Designing a minibinder for the ribonuclease P protein

A phenylalanine sits on a loop of our target, the ribonuclease P protein component from Pseudomonadota. The site around it mixes hydrophobic side chains with lysines and arginines, and we approach it with a helical minibinder of 78 residues. Every structure and binding outcome here is computed rather than measured.

The target sequence is: MHKADEFSSVFVFRKVRLGKYFKLHYKPNGLELSRLGFMVSKKVHKRANQRNYIKRTIREYFRTHQDSWLPIDLIVRAQRHFDQRQLEQVLAELEQLCAKFKELNAAQNSRSANSLLSTLP

The starting binder is: SIRDEIESLASEIDDLIDYILDRMDELDEDDAEFSSAVLETGLNFMYAYSADPRDYRRNRRRARETRRKLRRMARRFQ

The predicted pose of the binder on its target:
Amino acid sequence: MHKADEFSSVFVFRKVRLGKYFKLHYKPNGLELSRLGFMVSKKVHKRANQRNYIKRTIREYFRTHQDSWLPIDLIVRAQRHFDQRQLEQVLAELEQLCAKFKELNAAQNSRSANSLLSTLP
Amino acid sequence: SIRDEIESLASEIDDLIDYILDRMDELDEDDAEFSSAVLETGLNFMYAYSADPRDYRRNRRRARETRRKLRRMARRFQ
Repeated sequence: MHKADEFSSVFVFRKVRLGKYFKLHYKPNGLELSRLGFMVSKKVHKRANQRNYIKRTIREYFRTHQDSWLPIDLIVRAQRHFDQRQLEQVLAELEQLCAKFKELNAAQNSRSANSLLSTLP
Repeated sequence: SIRDEIESLASEIDDLIDYILDRMDELDEDDAEFSSAVLETGLNFMYAYSADPRDYRRNRRRARETRRKLRRMARRFQ
């Protein structure tokens, strides 16, 4: 039986990555999959359909990229409204901000490989 | 509608998260465990709501409970 709360007690949301459109909060979760939450306040846009566009953009990016990341709990907070006209810039920002999660995955795999090597006779 | 109620509650939850974190920044408070608990509370709701958005009664219950928890956490700054 896995103790998920044991992993939660070791990792906290201390890491923040800031961009023009997003503020990302994350922590490693010790699970097999990442989890996504998004916060799009009415102060970003008063119309629900515009907030839903932002939510869909975040969700689709997460769905198509998370396999390459260290498993993390990720909260994406929208800071600025955007629509299709800014989408290229928005996706470039997400790629820049989320590049860290790929780096963490590579570092974890390298550390694990080194640990296995150090324990071999 | 119940869908509209849930979206309004979700926006209130988001605003409460902002309020709490902004107050911590204003007071130069560096309590990572507290801020993490605030963020996990919000994440748990948004994850559950995203997984089954048409479970209206359960999602309304989850949203109301999450708002209540965040309001309790916010009392630290009142």

Each design is built on the current lead, initially this starting binder, and compared with it. Edited residues are always the binder's, and the partners they touch are the target's.

We begin on helix 1 with D15F + D18N. D15 hydrogen-bonds to target S41, and D18 forms a salt bridge with R77. The pair is expected to hurt badly. No reliable pose emerges, perhaps because two negative charges disappear beside a basic surface.

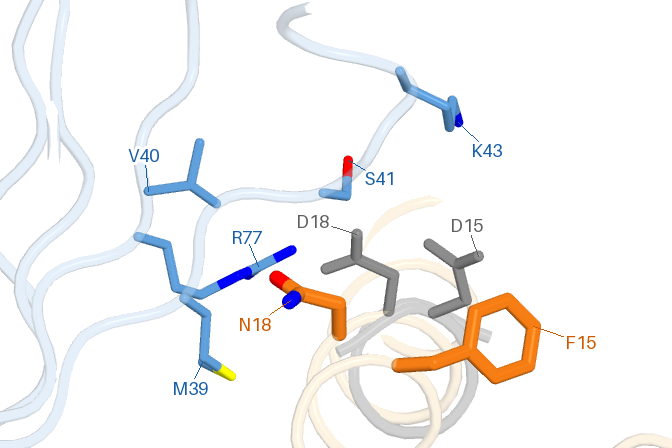
D15F + D18N is shown near target S41, K43 and R77, with old side chains gray, new ones orange and target residues blue. Here and below, any dashes link polar atoms that lie close in one sampled model; the text goes by what most predictions agree on, which may be fewer bonds.

On helix 2, consider S36L + L43Q. S36 rests against target V12 and F13, hydrogen-bonding to the F13 backbone, while L43 touches F13, D73 and I75. We expect a far weaker binder. Its placement is uncertain; plausibly, leucine cannot replace the hydroxyl's bond, and glutamine is too polar for its neighbors.

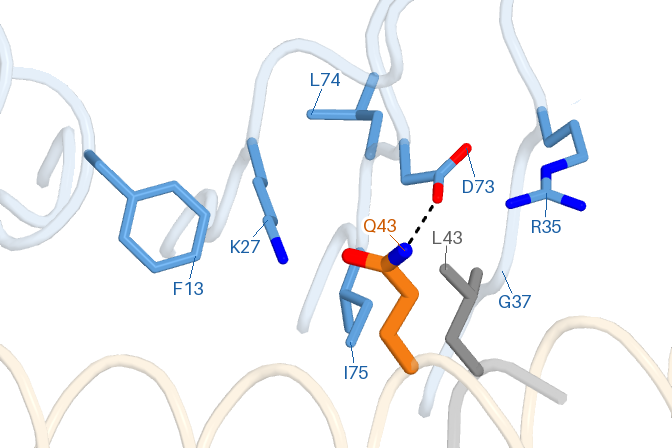
L43Q is shown with target F13, D73 and I75.

In L39Y + S50W, the original leucine lies against target F13, H25 and I75, and the serine just grazes F38. These edits are expected to hurt greatly. The complex is poorly defined, possibly because the larger rings lack room.

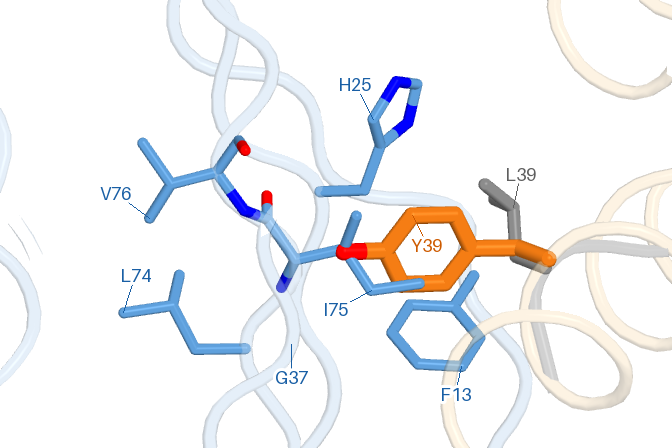
L39Y is overlaid on the earlier pose near target F13, H25 and I75.

What about E7W + A32W? E7 pairs with target K55, and A32 sits against R14. Expect much weaker binding, with no dependable pose. Losing a charge pair could contribute, as could crowding the target loop.

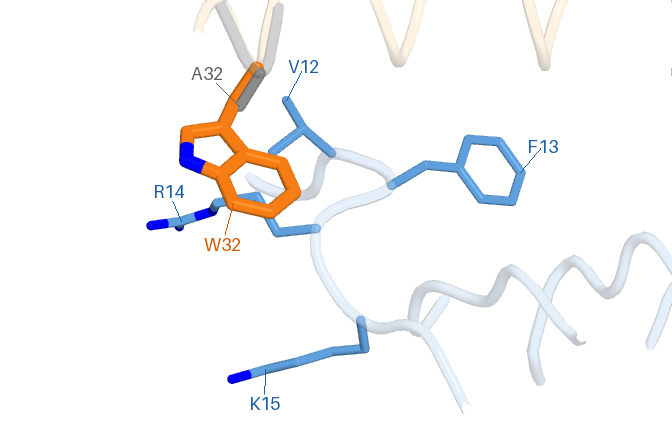
A32W is overlaid on the earlier pose beside target F13 and R14.

Next comes I17V + S50E, where I17 touches target M39 and S50 brushes F38. This is expected to help, and it becomes the current lead. V17 keeps the M39 contact, while E50 forms a salt bridge with R59. Binder D18 gains a hydrogen bond to target S41 and binder D22 pairs with target K43, although the binder's E7 bridge and D15 hydrogen bond disappear. Helix 1 may sit more favorably, but we cannot credit either edit alone.

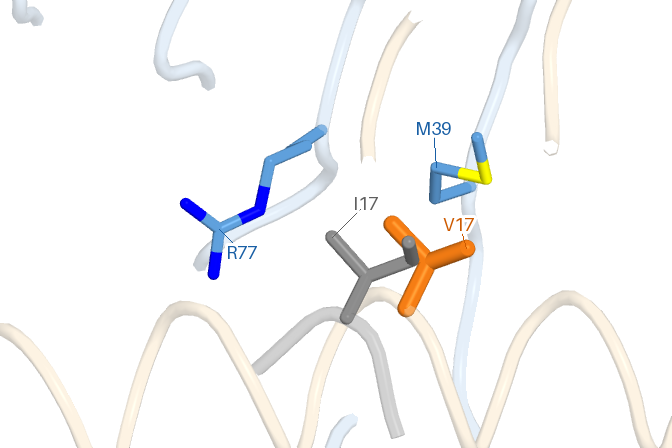
I17V appears with target M39 and R77.

From there we try D18W + A32Y. D18 now engages both target S41 and R77, and A32 touches R14. The design is expected to be a far weaker binder. It finds no convincing placement, likely because bulky rings replace small side chains and remove the aspartate's polar bonds.

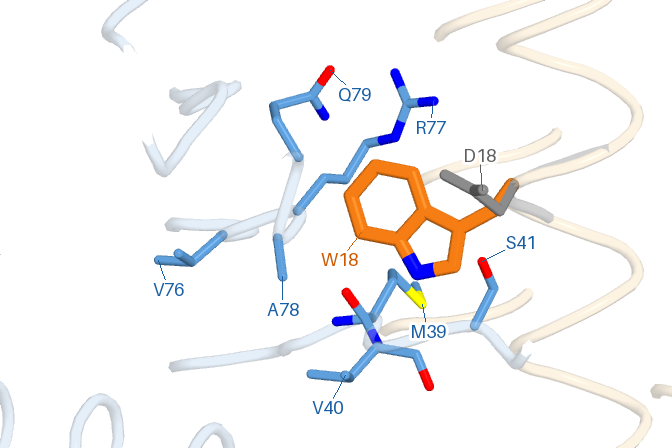
D18W is laid onto the earlier pose near target S41 and R77.

Y47M + E50S replaces a tyrosine lying against target R35 and the glutamate paired with R59. We expect a stronger binder, and both edits pass into the current lead alongside V17. M47 still touches R35, while the restored serine has no lasting partner. Flexible methionine may fit the arginine better, though the edits are not tested separately. The R59 bridge appears dispensable.

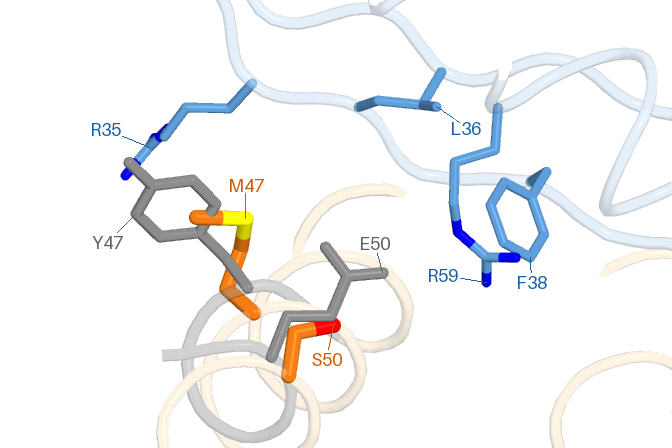
Y47M + E50S is shown with target R35, F38 and R59.

Now take L21I + L43H. L21 leans on target R77, and L43 on F13, D73 and I75. The combination is expected to hurt severely. Both replacements keep those partners, though binder M46 loses target M39. The contacts explain little; histidine may be too polar here.

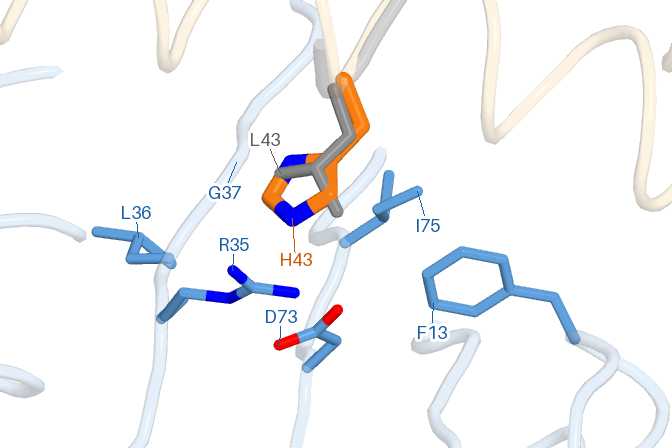
L43H appears among target F13, D73 and I75.

L43T + M46A changes that same L43 and a methionine spanning target G37, F38 and M39. A much weaker binder is expected. T43 touches F7 and I75 but leaves F13 and D73, and A46 makes no consistent contact. The shorter side chains probably leave the interface underfilled.

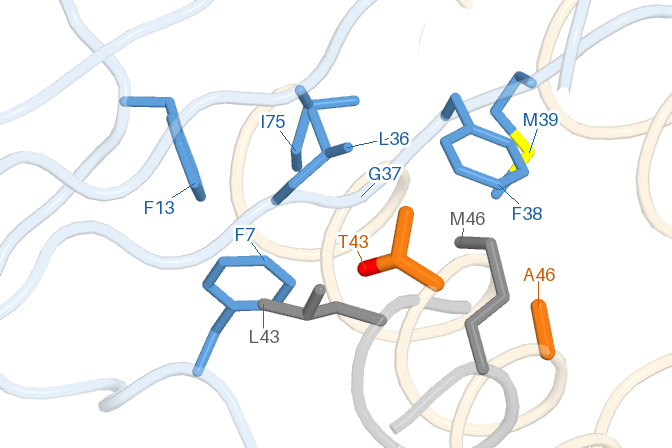
L43T + M46A is shown with target F7, F13, F38, M39 and I75.

With S11D + D28G, we edit a serine skimming target K42 and R51, and a loop aspartate with no regular partner. Expected binding is about the same, so neither edit is kept. D11 does form salt bridges with R51 and K55; perhaps competition from water offsets their benefit.

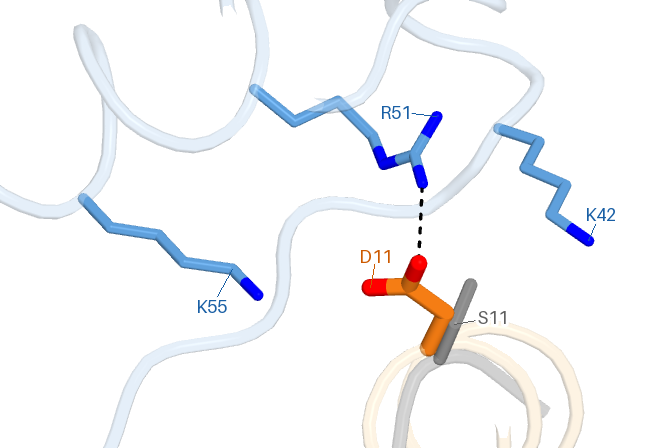
S11D appears beside target K42, R51 and K55.

A32S + S35F returns us to the target loop, where A32 meets R14 and S35 lightly touches F13. This is expected to hurt substantially. No trustworthy pose results, and one possibility is that the loop cannot accommodate the added bulk.

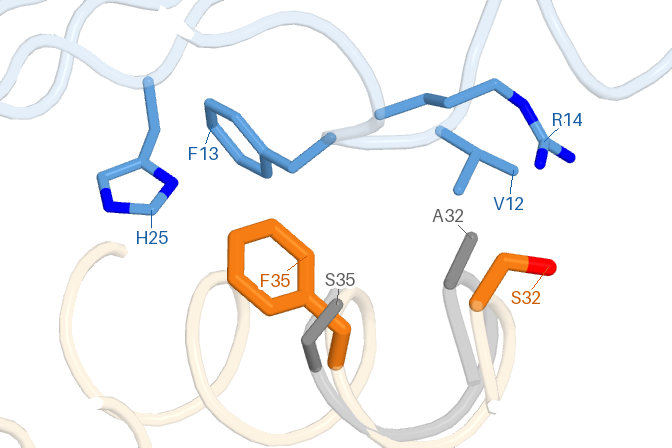
A32S + S35F is laid onto the earlier pose near target F13 and R14.

In N44D + D52N, neither original residue has a steady target partner. The edits are expected to make little difference, and the current lead stays. Both replacements also remain unengaged, which probably explains the tolerance, although binder L43 loses contact with target F13.

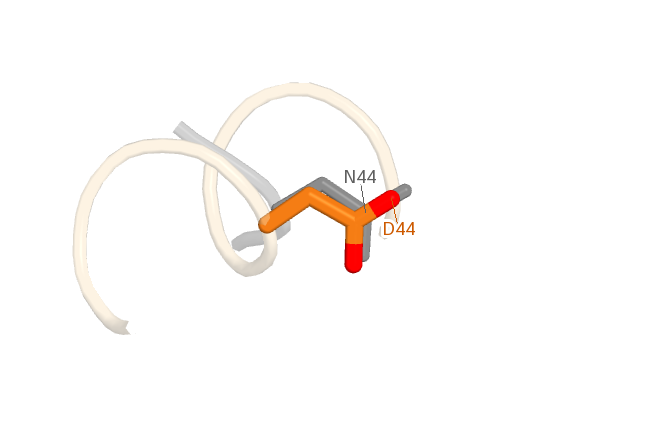
N44D is shown with no target residue near enough to draw.

Consider D14L + L21Y. D14 touches target M39, hydrogen-bonds to the V40 backbone and pairs with K55, while L21 meets R77. We expect a far weaker binder. The pose is different, with L14 against M39 and R77, and Y21 against R14 and V16. The aspartate's polar bonds may have held helix 1 in register.

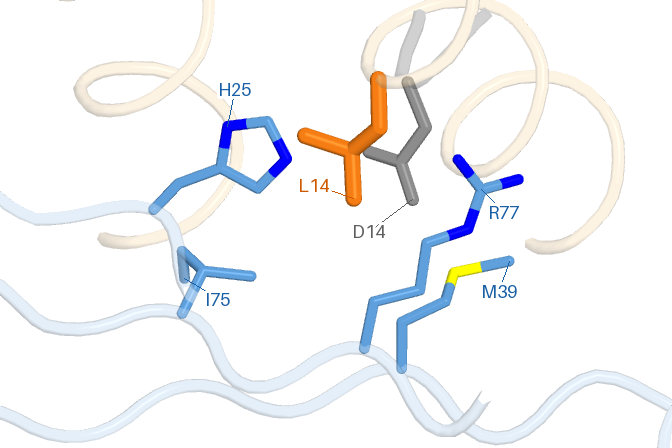
D14L is shown near target M39 and R77, with the old binder laid onto the new pose.

S35T + S36A alters the serine grazing target F13 and the serine bonded to its backbone. Together they are expected to hurt greatly. The binder shifts, T35 has no stable partner, and A36 only brushes R14. As with the earlier leucine at 36, the missing hydroxyl is a plausible cause.

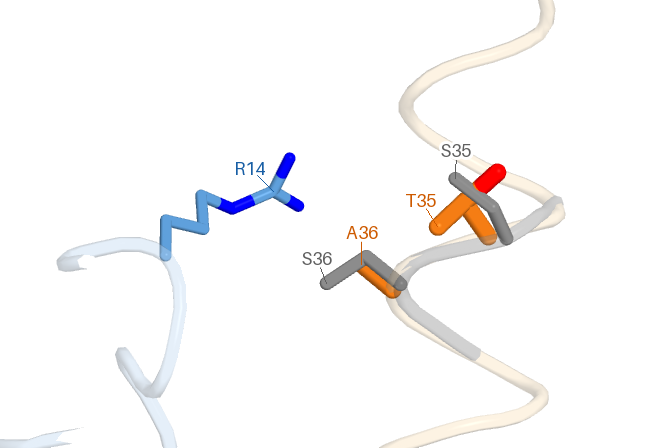
S35T + S36A appears near target R14, with the old binder laid onto the new pose.

Then there is D15W + M46H. In the current lead, D15 touches target S41 and K42 and bonds to the K42 backbone; M46 covers G37 through M39. Much weaker binding is expected. W15 retains only S41, H46 scarcely reaches F38 and M39, and binder D14 loses its salt bridge. Both helices seem to lose some grip.

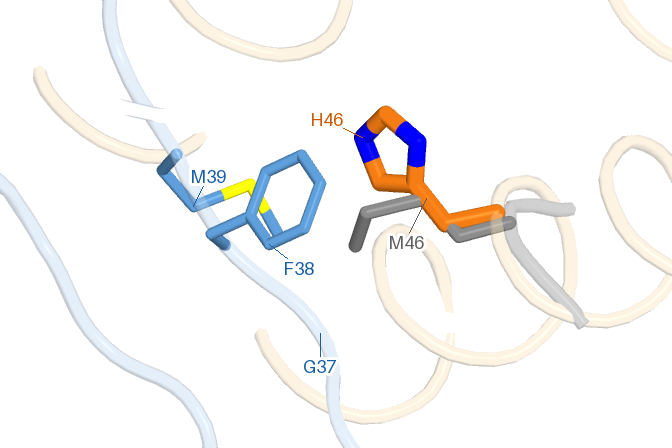
M46H is shown with target G37, F38 and M39.

D15R + L43Y exchanges the aspartate beside target S41 and K42, and the leucine against F13, D73 and I75. The pair is expected to hurt badly, and the pose is unresolved. Arginine may repel nearby target lysines, while tyrosine may overfill the leucine's space.

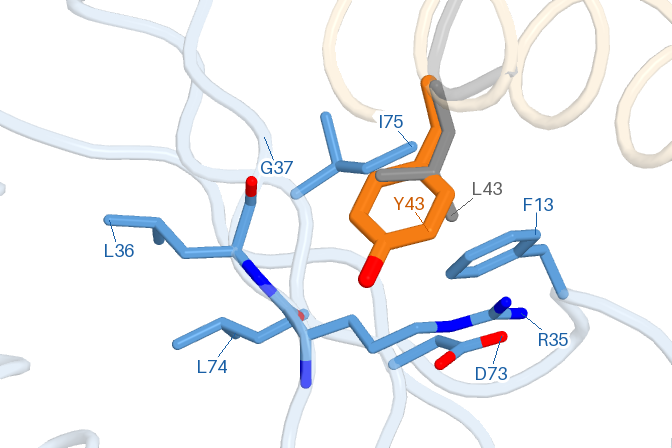
L43Y is overlaid on the earlier pose near target F13, D73 and I75.

For S11F + D14Q, recall that S11 skims target K42 and R51, while D14 engages M39, V40 and K55. This design is expected to be a much weaker binder. In a shifted pose, F11 rests on K42 and Q14 hardly touches V40 and S41. Neutral glutamine cannot supply the salt bridge, again suggesting that D14 positions the helix.

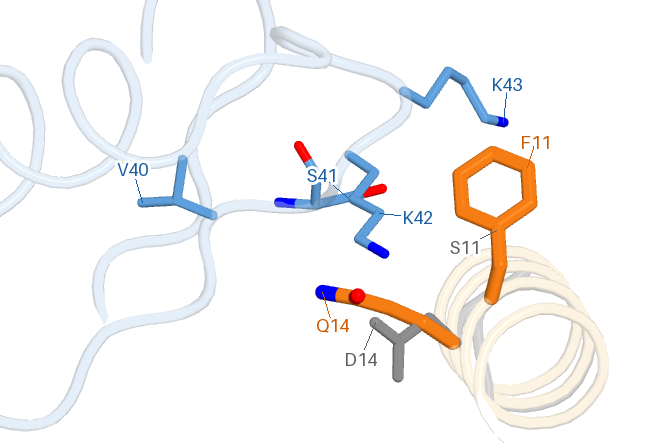
S11F + D14Q appears near target V40, S41 and K42, with the old binder laid onto the new pose.

L39H + L43Y replaces the two leucines that share target F13 and I75. We expect this to hurt severely. No clear binding arrangement appears; flat rings with polar groups probably fit this patch less well than leucines do.

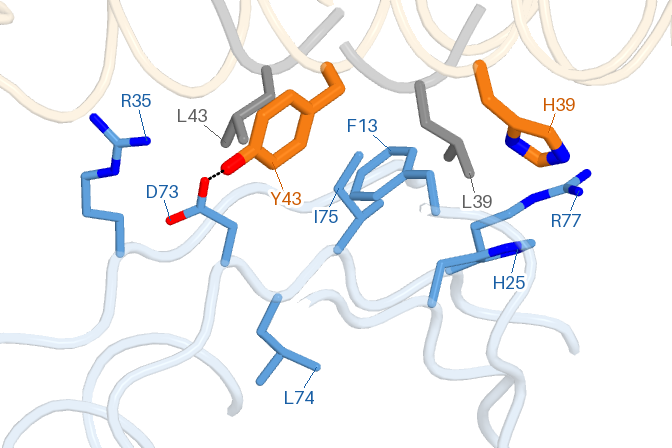
L39H + L43Y is shown with target F13, H25 and I75.

In D18Y + D25E, D18 starts out bonded to target S41 and R77, and D25 pairs with K23. A far weaker binder is expected. E25 preserves its bridge, while Y18 hydrogen-bonds to the M39 and A78 backbones and lies against M39, V40, S41 and R77. Those contacts may not repay the lost charge pair with R77.

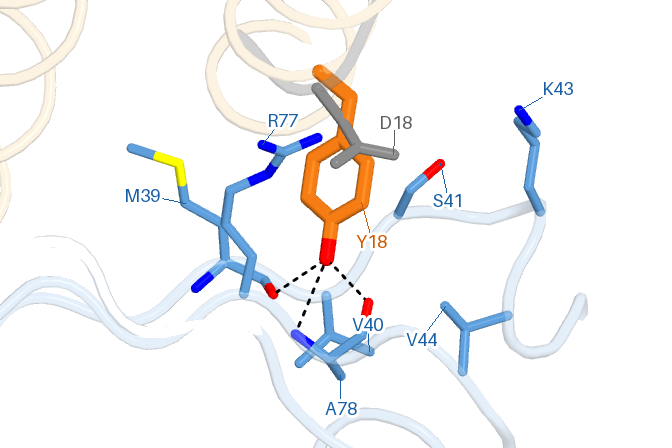
D18Y appears among target M39, S41, R77 and A78.

The best design overall carries I17V + Y47M, with position 50 back at serine. It has a confidently modelled interface and is expected to be a far stronger binder than the start.

Its sequence is: SIRDEIESLASEIDDLVDYILDRMDELDEDDAEFSSAVLETGLNFMMAYSADPRDYRRNRRRARETRRKLRRMARRFQ

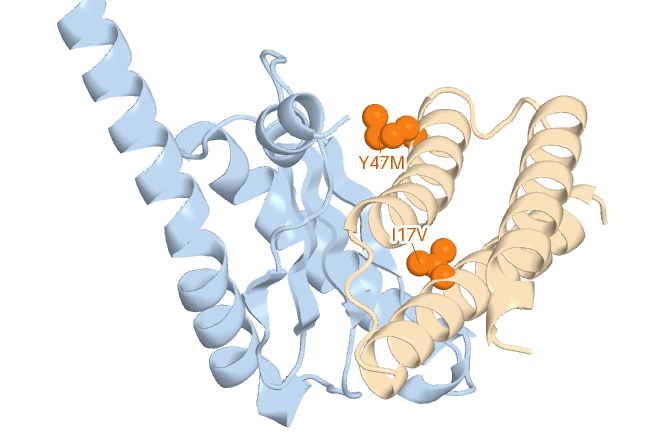
The whole complex shows the target in pale blue and the binder in pale orange, with side chains that differ from the start as orange spheres.

So what does this target want? On binder helix 1, the predictions favor an acidic face: D14 for target V40 and K55, D15 for the K42 backbone, and D18 for S41 and R77. Binder D22 and D25 add salt bridges, while V17 and L21 supply packing.

On binder helix 2, they favor leucines at 39 and 43 against target F13 and I75, methionine at 46 across target G37 to M39, and methionine at 47 beside target R35. Facing the target loop, they favor small side chains, with alanine at 32 and a hydrogen-bonding serine at 36.

Because the edits come in pairs, each individual preference remains an inference. Taken together, the predictions argue against removing the binder's aspartates at 14, 15 and 18, adding bulk beside the target loop, or putting polar or much shorter side chains at binder positions 39, 43 and 46.